The binder covered a patch of bacterial glutathione peroxidase formed mostly by loops. This surface offered a tryptophan, phenylalanines and a pair of adjacent leucines for nonpolar packing, along with several lysines. The binder was a 66-residue miniprotein that laid two helices across the patch.

Target sequence: MNGAANIYDFTARDIDGKERSLSEYRGKLLLIVNTASQCGFTYQYKGLEELHRKYAAQGVEVLGFPSNQFGKQEPGDENEIKNFCSLTYDVTFPMFAKIDVNGPQAHPLYDYLTREKGGGLLGRKIKWNFTKFLIGRDGKVIGRYAPTAKPEELDAVIARKL

Starting binder sequence: GYEGLSEEEQKEVGKVEHGIMRFLFLEAEVNERILENSTDEKERIRATAALYALGFIQDFLIDEYP

Predicted structure:
Amino acid sequence: MNGAANIYDFTARDIDGKERSLSEYRGKLLLIVNTASQCGFTYQYKGLEELHRKYAAQGVEVLGFPSNQFGKQEPGDENEIKNFCSLTYDVTFPMFAKIDVNGPQAHPLYDYLTREKGGGLLGRKIKWNFTKFLIGRDGKVIGRYAPTAKPEELDAVIARKL
Amino acid sequence: GYEGLSEEEQKEVGKVEHGIMRFLFLEAEVNERILENSTDEKERIRATAALYALGFIQDFLIDEYP
């Protein structure tokens, strides 16, 4: 994993418990976001779904990775998270099982993402819920965006990479 | 942690945490813009110092208060 050249060497369990290879998304532009259901930024699910619906036919995918590491704001199990996303925000983009994104138990995908885009002078760690990574169609990390970067603000960035 | 707090009290703590983290991110954004746009060396030195301090504070909060 430390020598990975792109995202396609990784697997992750989806929210239904099925193991998924990220190579399924080969050739797509990806927006990877760590999420929580009880966060002041949780309203961003609406904008993320809008990006999904706007760009899915053009090879763009949003991937949501729940995590409880920030303020314990994702305490529920995968069924509860799935129901919340579907019922409250009508989310249709892929959601994954709850993971750690920092620390010794961090999912290998997040070790890769933070190594590729280390956050500059602020440091490498994921800083809060709704941090975003943009992945190019070659599976390489293009950008990293703070929680305050709203999905609507990423629209123009995505549009330029179509 | 949050031992001894009711669900309602935990939600109120979450609101405070959100406000603090949002403030830290917005301050980081200000200083990042200075480094992107400014040619004033003193201003750039101050922004660099601020970003190091903000990163330390952010990491302290996520590591010390899980």

All structures and binding effects described here were computed, and none was measured in a laboratory. In the starting complex, binder helix 1 ran past target F41, W128, P147 and T148, while helix 2 faced target L121, L122, K125, K127 and F70. Each step mutated the working design, meaning the best binder so far, and was judged against it.

## Step 1: L51F

Binder L51, in helix 2, rested against target L121 and L122. For binding to the target, L51F was predicted to be strongly detrimental. The variant could not be placed reliably on the target, so its contacts were unknown. A rigid aromatic ring may have fitted the leucine pair less well than the smaller aliphatic side chain.

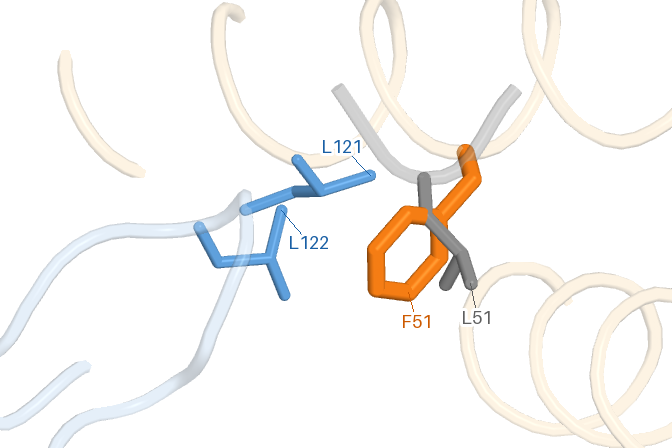
L51F beside target L121 and L122, with the old side chain in gray, the new one in orange and target residues in blue. The close-ups each come from a single predicted structure, whose polar contacts are dashed; the description keeps to bonds found in a majority of the models.

## Step 2: Q58D+I62H

In helix 2, binder Q58 touched target K127, and binder I62 touched target F70, K125 and W128. The Q58D+I62H variant was modeled as a far worse binder than the working design. No dependable bound arrangement emerged. Shortening residue 58 or setting a polar ring among aromatic groups could each have been costly, but the effects could not be separated.

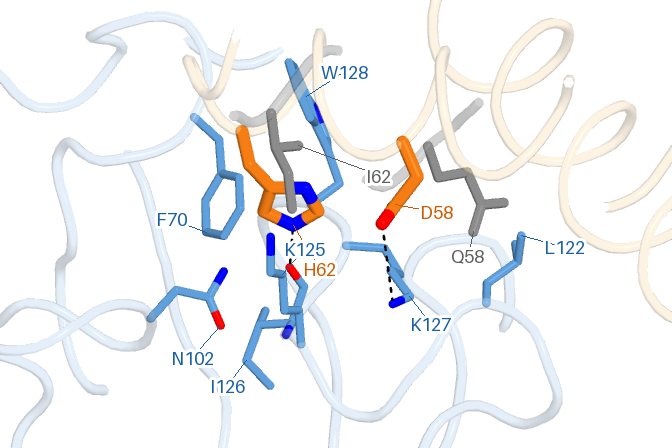
Q58D+I62H with nearby target residues, including F70, K125, K127 and W128.

## Step 3: T48I

Binder T48, in helix 2, lay against target L121. With T48I, predicted affinity was similar to that of the working design, and threonine was kept. Isoleucine met the same leucine and found no new partner, suggesting that extra hydrophobicity offered little here.

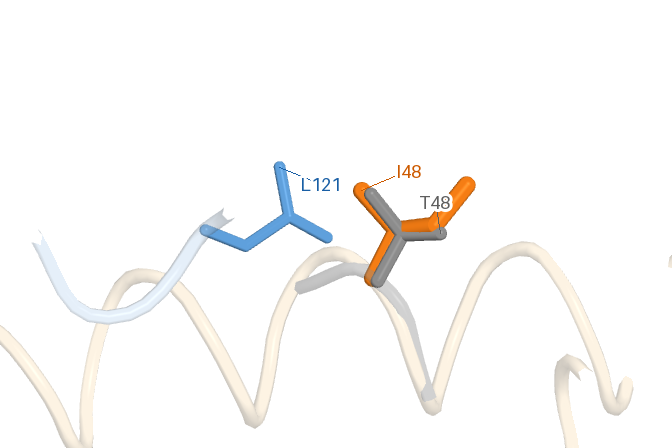
T48I next to target L121.

## Step 4: Y52R

Binder Y52 also contacted target L121 from helix 2. Y52R led to a predicted gain in affinity and was carried forward. Arginine still leaned on that leucine, as its hydrocarbon stem allows, and binder F25 picked up a contact with target F41. No new salt bridge appeared, and the contacts did not clearly explain the gain.

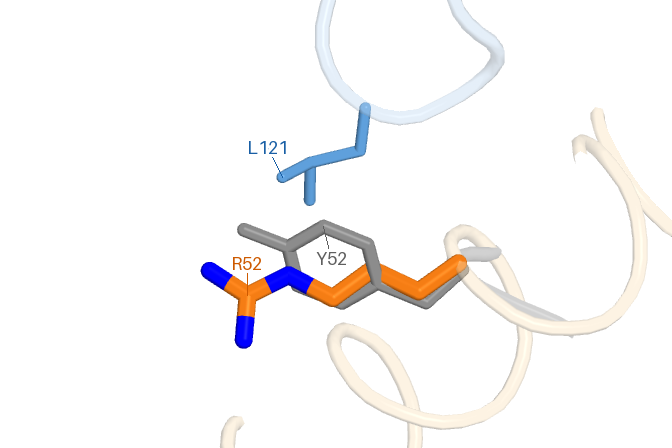
Y52R next to target L121.

## Step 5: F25W

Binder F25, in helix 1, sat among target F41, K127, W128, P147 and T148. With F25W, computed affinity worsened sharply. Tryptophan kept those partners except target K127. Binder L26 lost target T148, while binder H18 and E29 gained hydrogen bonds to target W128 and T148, respectively. The larger ring probably shifted the packing at a cost these bonds could not repay.

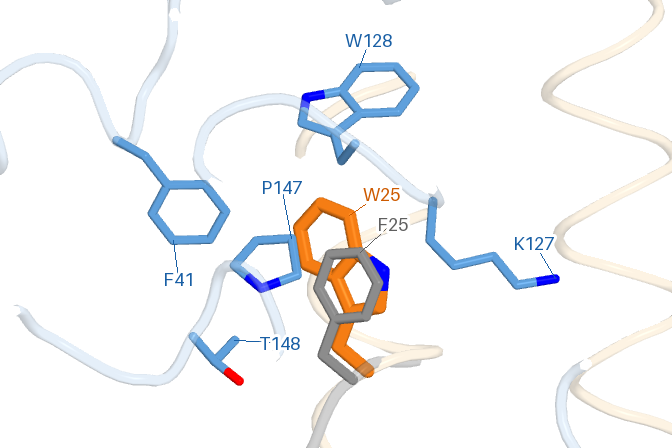
F25W among target F41, K127, W128, P147 and T148.

## Step 6: L54I+I62L

In helix 2, binder L54 only grazed target L122, while binder I62 now touched target F70 and K127. When L54I+I62L was modeled, the complex was stabilized, and both mutations joined the working design.

Binder I54 settled against target L122, and binder L62 reached target K125 as well as F70 and K127. Across helix 1, the G14 backbone gained a hydrogen bond to target Q73, and target W128 gained packing from binder E17 and a hydrogen bond from binder H18. Binder F25 lost target F41 and W128, and binder L51 lost target L122. Altered branching may have seated both helices better, although neither mutation could be credited alone.

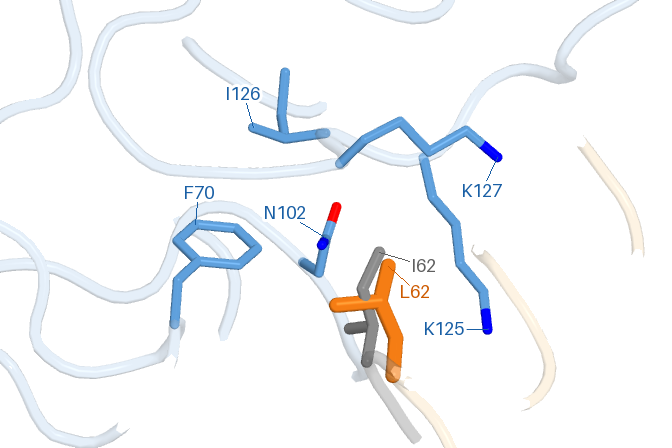
I62L with target F70, N102, K125, I126 and K127.

## Step 7: E17R

Binder E17, in helix 1, lay against target W128. E17R was predicted to be detrimental to binding. Arginine preserved that contact, but binder L62 lost target K125. Reversing the charge may have been unfavorable near a surface rich in lysines.

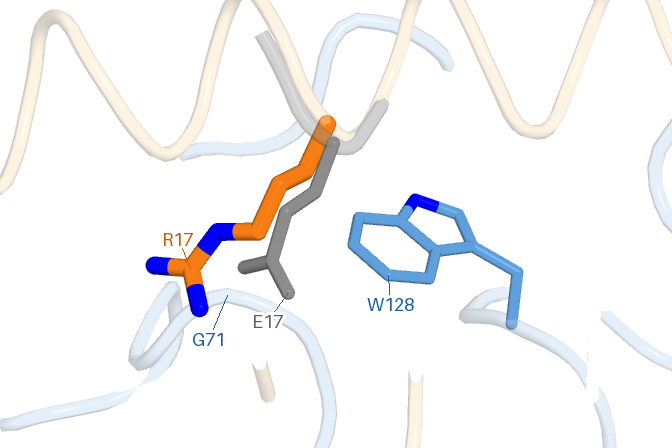
E17R near target G71 and W128.

## Step 8: Q10D

Binder Q10, in helix 1, made only glancing contact with target G71 and K72. The Q10D variant was computed to be a worse binder than the working design. Aspartate formed a salt bridge with target K72, but binder Y2 lost that lysine and binder F25 lost target T148. Water competes with surface ion pairs, so the bridge was perhaps worth less than the lost packing.

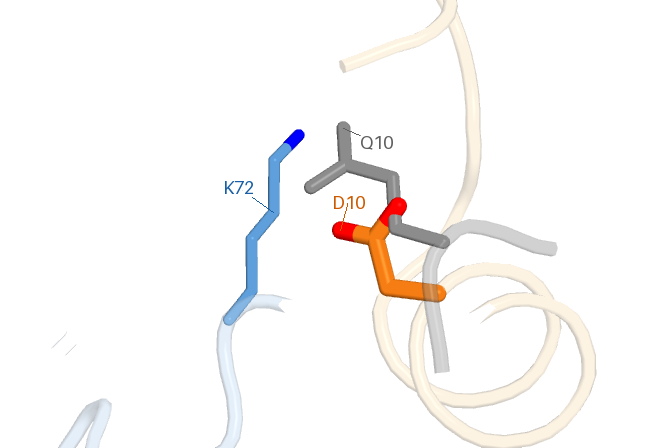
Q10D beside target K72.

## Step 9: F25Y+D63E

Binder F25 now touched target L122, K127, A146, P147 and T148, and binder D63, in helix 2, formed a salt bridge with target K125. Predicted affinity was lower for F25Y+D63E than for the working design. Glutamate kept the bridge, but tyrosine lost target T148. Binder L62 also lost target K125, while binder Y2 gained a hydrogen bond to the backbone of target G71. The added hydroxyl may have suited its largely nonpolar surroundings poorly, though this step did not isolate it.

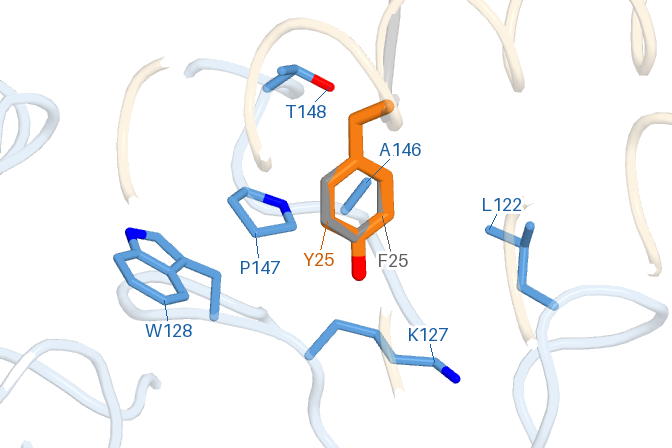
F25Y among target L122, K127, W128, A146, P147 and T148.

## Step 10: Q58N

Binder Q58 lay alongside target K127. Q58N produced a large predicted loss of affinity. Asparagine still touched the lysine, but target W128 lost its packing and hydrogen bond with binder H18 and met binder F25 and L62 instead. Binder Y2 also lost target K72. Removing one methylene group apparently changed how the whole binder sat.

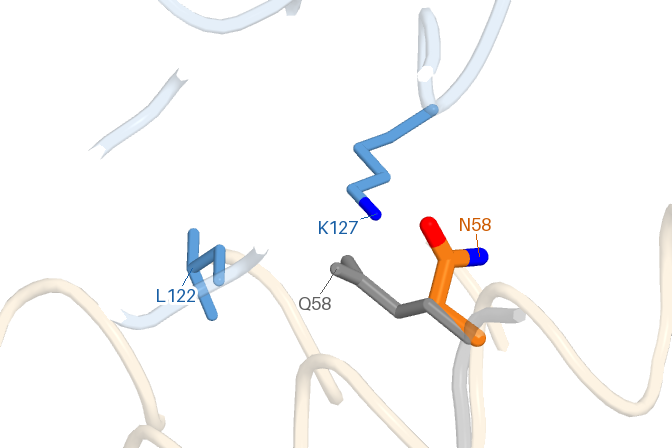
Q58N near target L122 and K127.

## Step 11: Y2Q+Q58N

Binder Y2, in the N-terminal loop, touched target G71 and K72, and binder Q58 touched target K127. Modeled affinity worsened greatly with Y2Q+Q58N. Binder Q2 merely brushed target G71, while binder N58 formed a hydrogen bond to the backbone of target K127. Despite some new packing elsewhere, helix 1 lost its hydrogen bonds to target Q73 and W128. Q58N alone had already been very costly, so the effect of Y2Q remained uncertain.

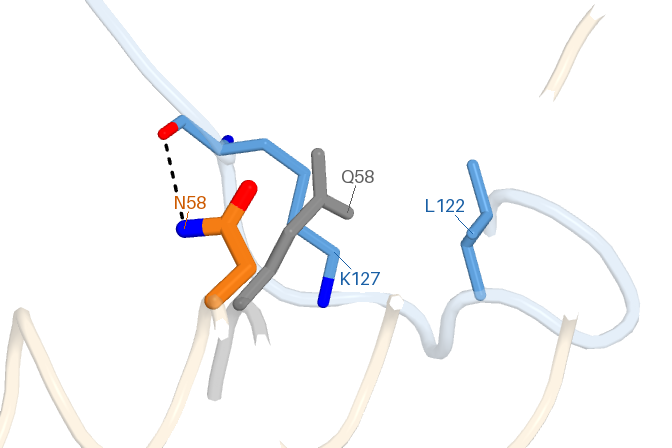
Q58N in the double mutant, with target L122 and K127.

## Step 12: Q58M

Q58M exchanged the glutamine beside target K127 for a nonpolar residue of similar length. In the model, the complex was severely destabilized. Methionine touched target K127 and L122, while binder F25 lost target L122 and T148, and binder L62 lost target K125. Together with Q58N, this suggested that the position needed both the reach and the amide of glutamine.

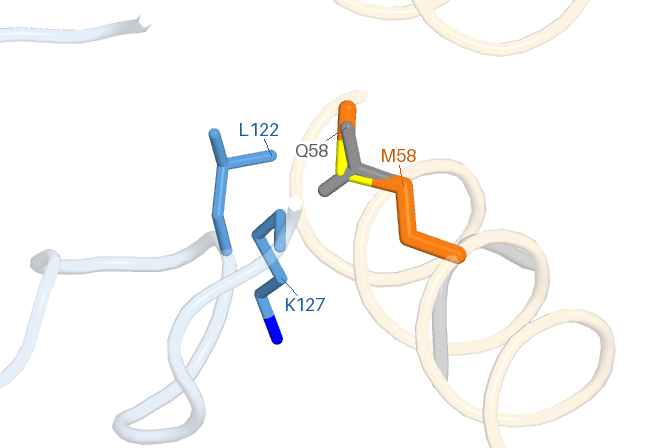
Q58M near target L122 and K127.

## Step 13: H18L

Binder H18, in helix 1, nestled against target G40, F41 and W128 and formed a hydrogen bond with the tryptophan. H18L was predicted to be highly detrimental to binding. Leucine kept those neighbors but could not supply the bond. Binder G14 also lost its bond to target Q73, and contacts along helix 2 shifted. Nonpolar packing alone seemed insufficient here.

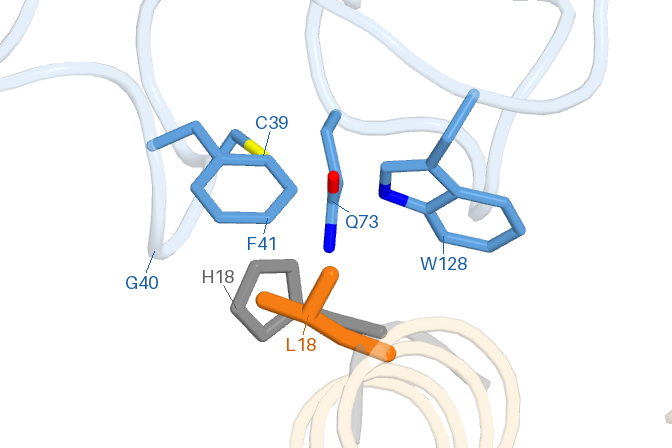
H18L among target C39, G40, F41, Q73 and W128.

## Step 14: D63Y

Binder D63 paired its charge with target K125. The D63Y variant was expected to be a worse binder than the working design. Tyrosine scarcely reached the lysine, and binder H18 lost its hydrogen bond to target W128. The missing negative charge, the added bulk or that distant disturbance could have been responsible.

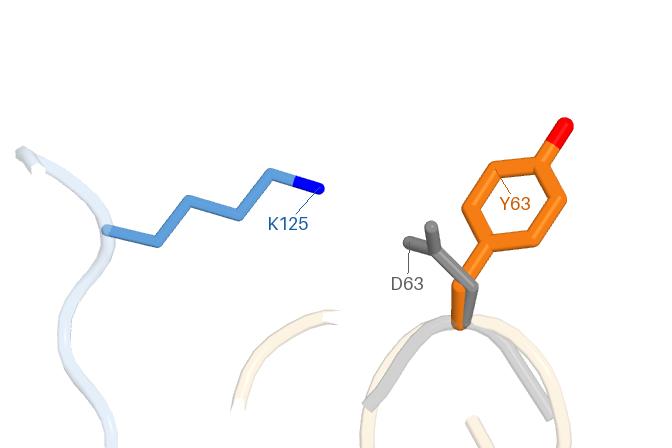
D63Y beside target K125.

## Step 15: E17L

E17L replaced the helix 1 glutamate that rested on target W128. Predicted affinity was higher than for the working design, and the mutation was retained. Leucine touched the same tryptophan, with no contact changes elsewhere. An uncharged hydrocarbon probably covered the indole ring more favorably than either glutamate or arginine, whose charged ends are costly to shield from water.

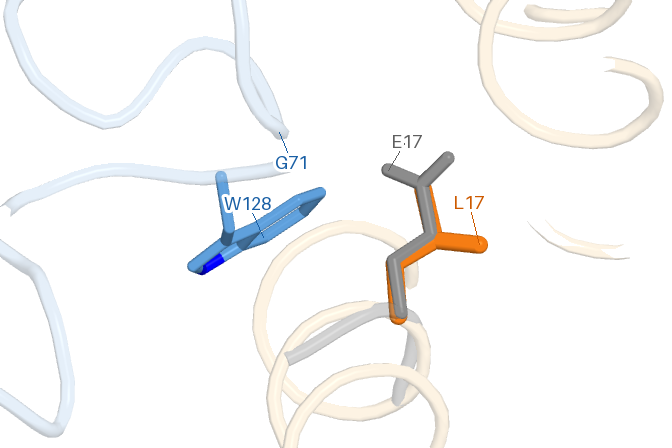
E17L near target G71 and W128.

## Step 16: L62K

Binder L62 now contacted target F70, K127 and W128. L62K led to a predicted loss of affinity. Lysine kept target F70 and K127 but traded W128 for I126, and binder H18 lost its hydrogen bond. A positive charge was probably ill suited to a site lined by aromatic rings and lysines.

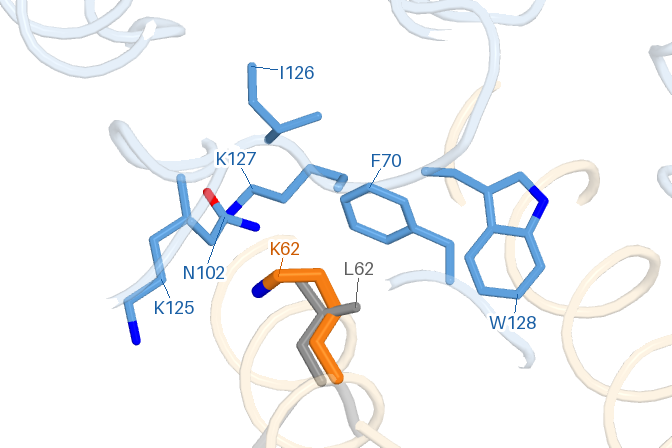
L62K with nearby target residues, including F70, I126, K127 and W128.

## Step 17: D63E

D63E, this time alone, lengthened the acidic side chain bridged to target K125. Computed affinity was essentially maintained, and aspartate stayed in the working design. Glutamate made no persistent target contact, so the bridge itself appeared dispensable. This also pointed to F25Y as the likelier cause of the loss in step 9.

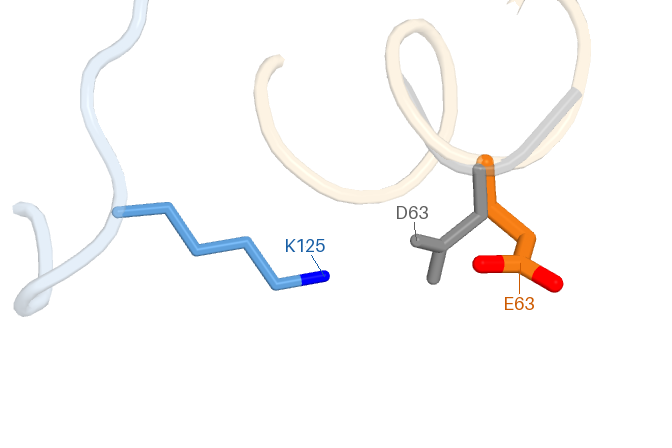
D63E beside target K125.

## Step 18: H18S+G55K

Binder H18 touched target G40, F41 and W128, with a hydrogen bond to the last, while binder G55, in helix 2, only skimmed target L122 and K127. When H18S+G55K was modeled, the complex was destabilized. Serine formed hydrogen bonds with target Q73 and W128 but no longer covered G40 and F41. Lysine reached target L122 and G123. Lost histidine packing was a plausible cause, but the new lysine could also have contributed.

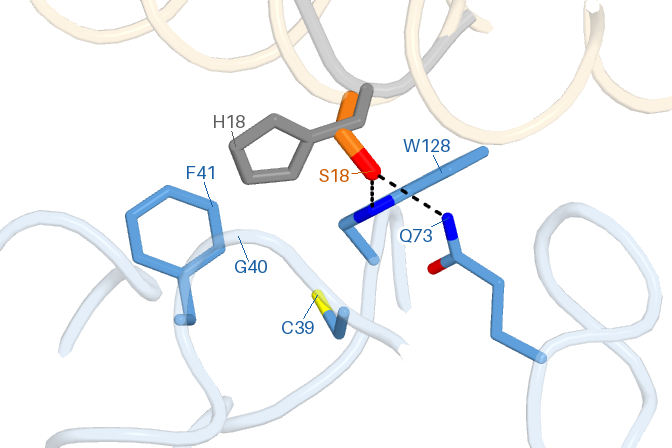
H18S among target C39, G40, F41, Q73 and W128.

## Step 19: L35Y

Binder L35, in helix 1, lay at the edge of contact with target L121. L35Y was predicted to be about neutral for binding and was not adopted. Tyrosine made fuller contact with that leucine, but, as with T48I, a larger side chain there seemed to add little.

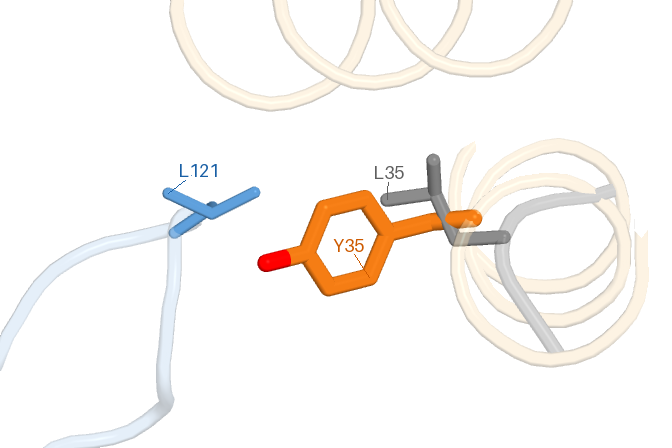
L35Y next to target L121.

## The final design

The best design carried E17L+Y52R+L54I+I62L. It was predicted to bind far better than the starting design, and its interface was modeled with confidence.

Final binder sequence: GYEGLSEEEQKEVGKVLHGIMRFLFLEAEVNERILENSTDEKERIRATAALRAIGFIQDFLLDEYP

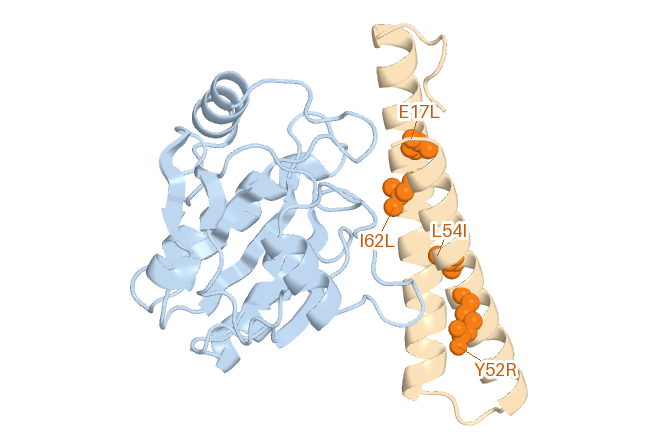
The final complex, with the target in pale blue, the binder in pale orange and side chains that differ from the start as orange spheres.

On binder helix 1, the predictions favored surrounding target W128 with nonpolar L17 and M21 and with H18, which combined a hydrogen bond to it with packing against target G40 and F41. Binder position 25 favored phenylalanine against target L122, K127, A146 and P147.

On binder helix 2, they favored aliphatic L51 and I54 against the target leucine pair, arginine over tyrosine at 52, glutamine at 58 beside target K127, and leucine at 62 against target F70 and W128. The choices at 54 and 62 were introduced only as a pair. Either acidic residue served at 63.

The predictions argued against larger rings at binder positions 25 and 51, positive charge at 17 or 62, tyrosine at 63, aspartate at 10, and the replacements tried for H18 and Q58. A new hydrogen bond or salt bridge was not enough to raise predicted affinity when it came at the expense of the packing that carried the interface.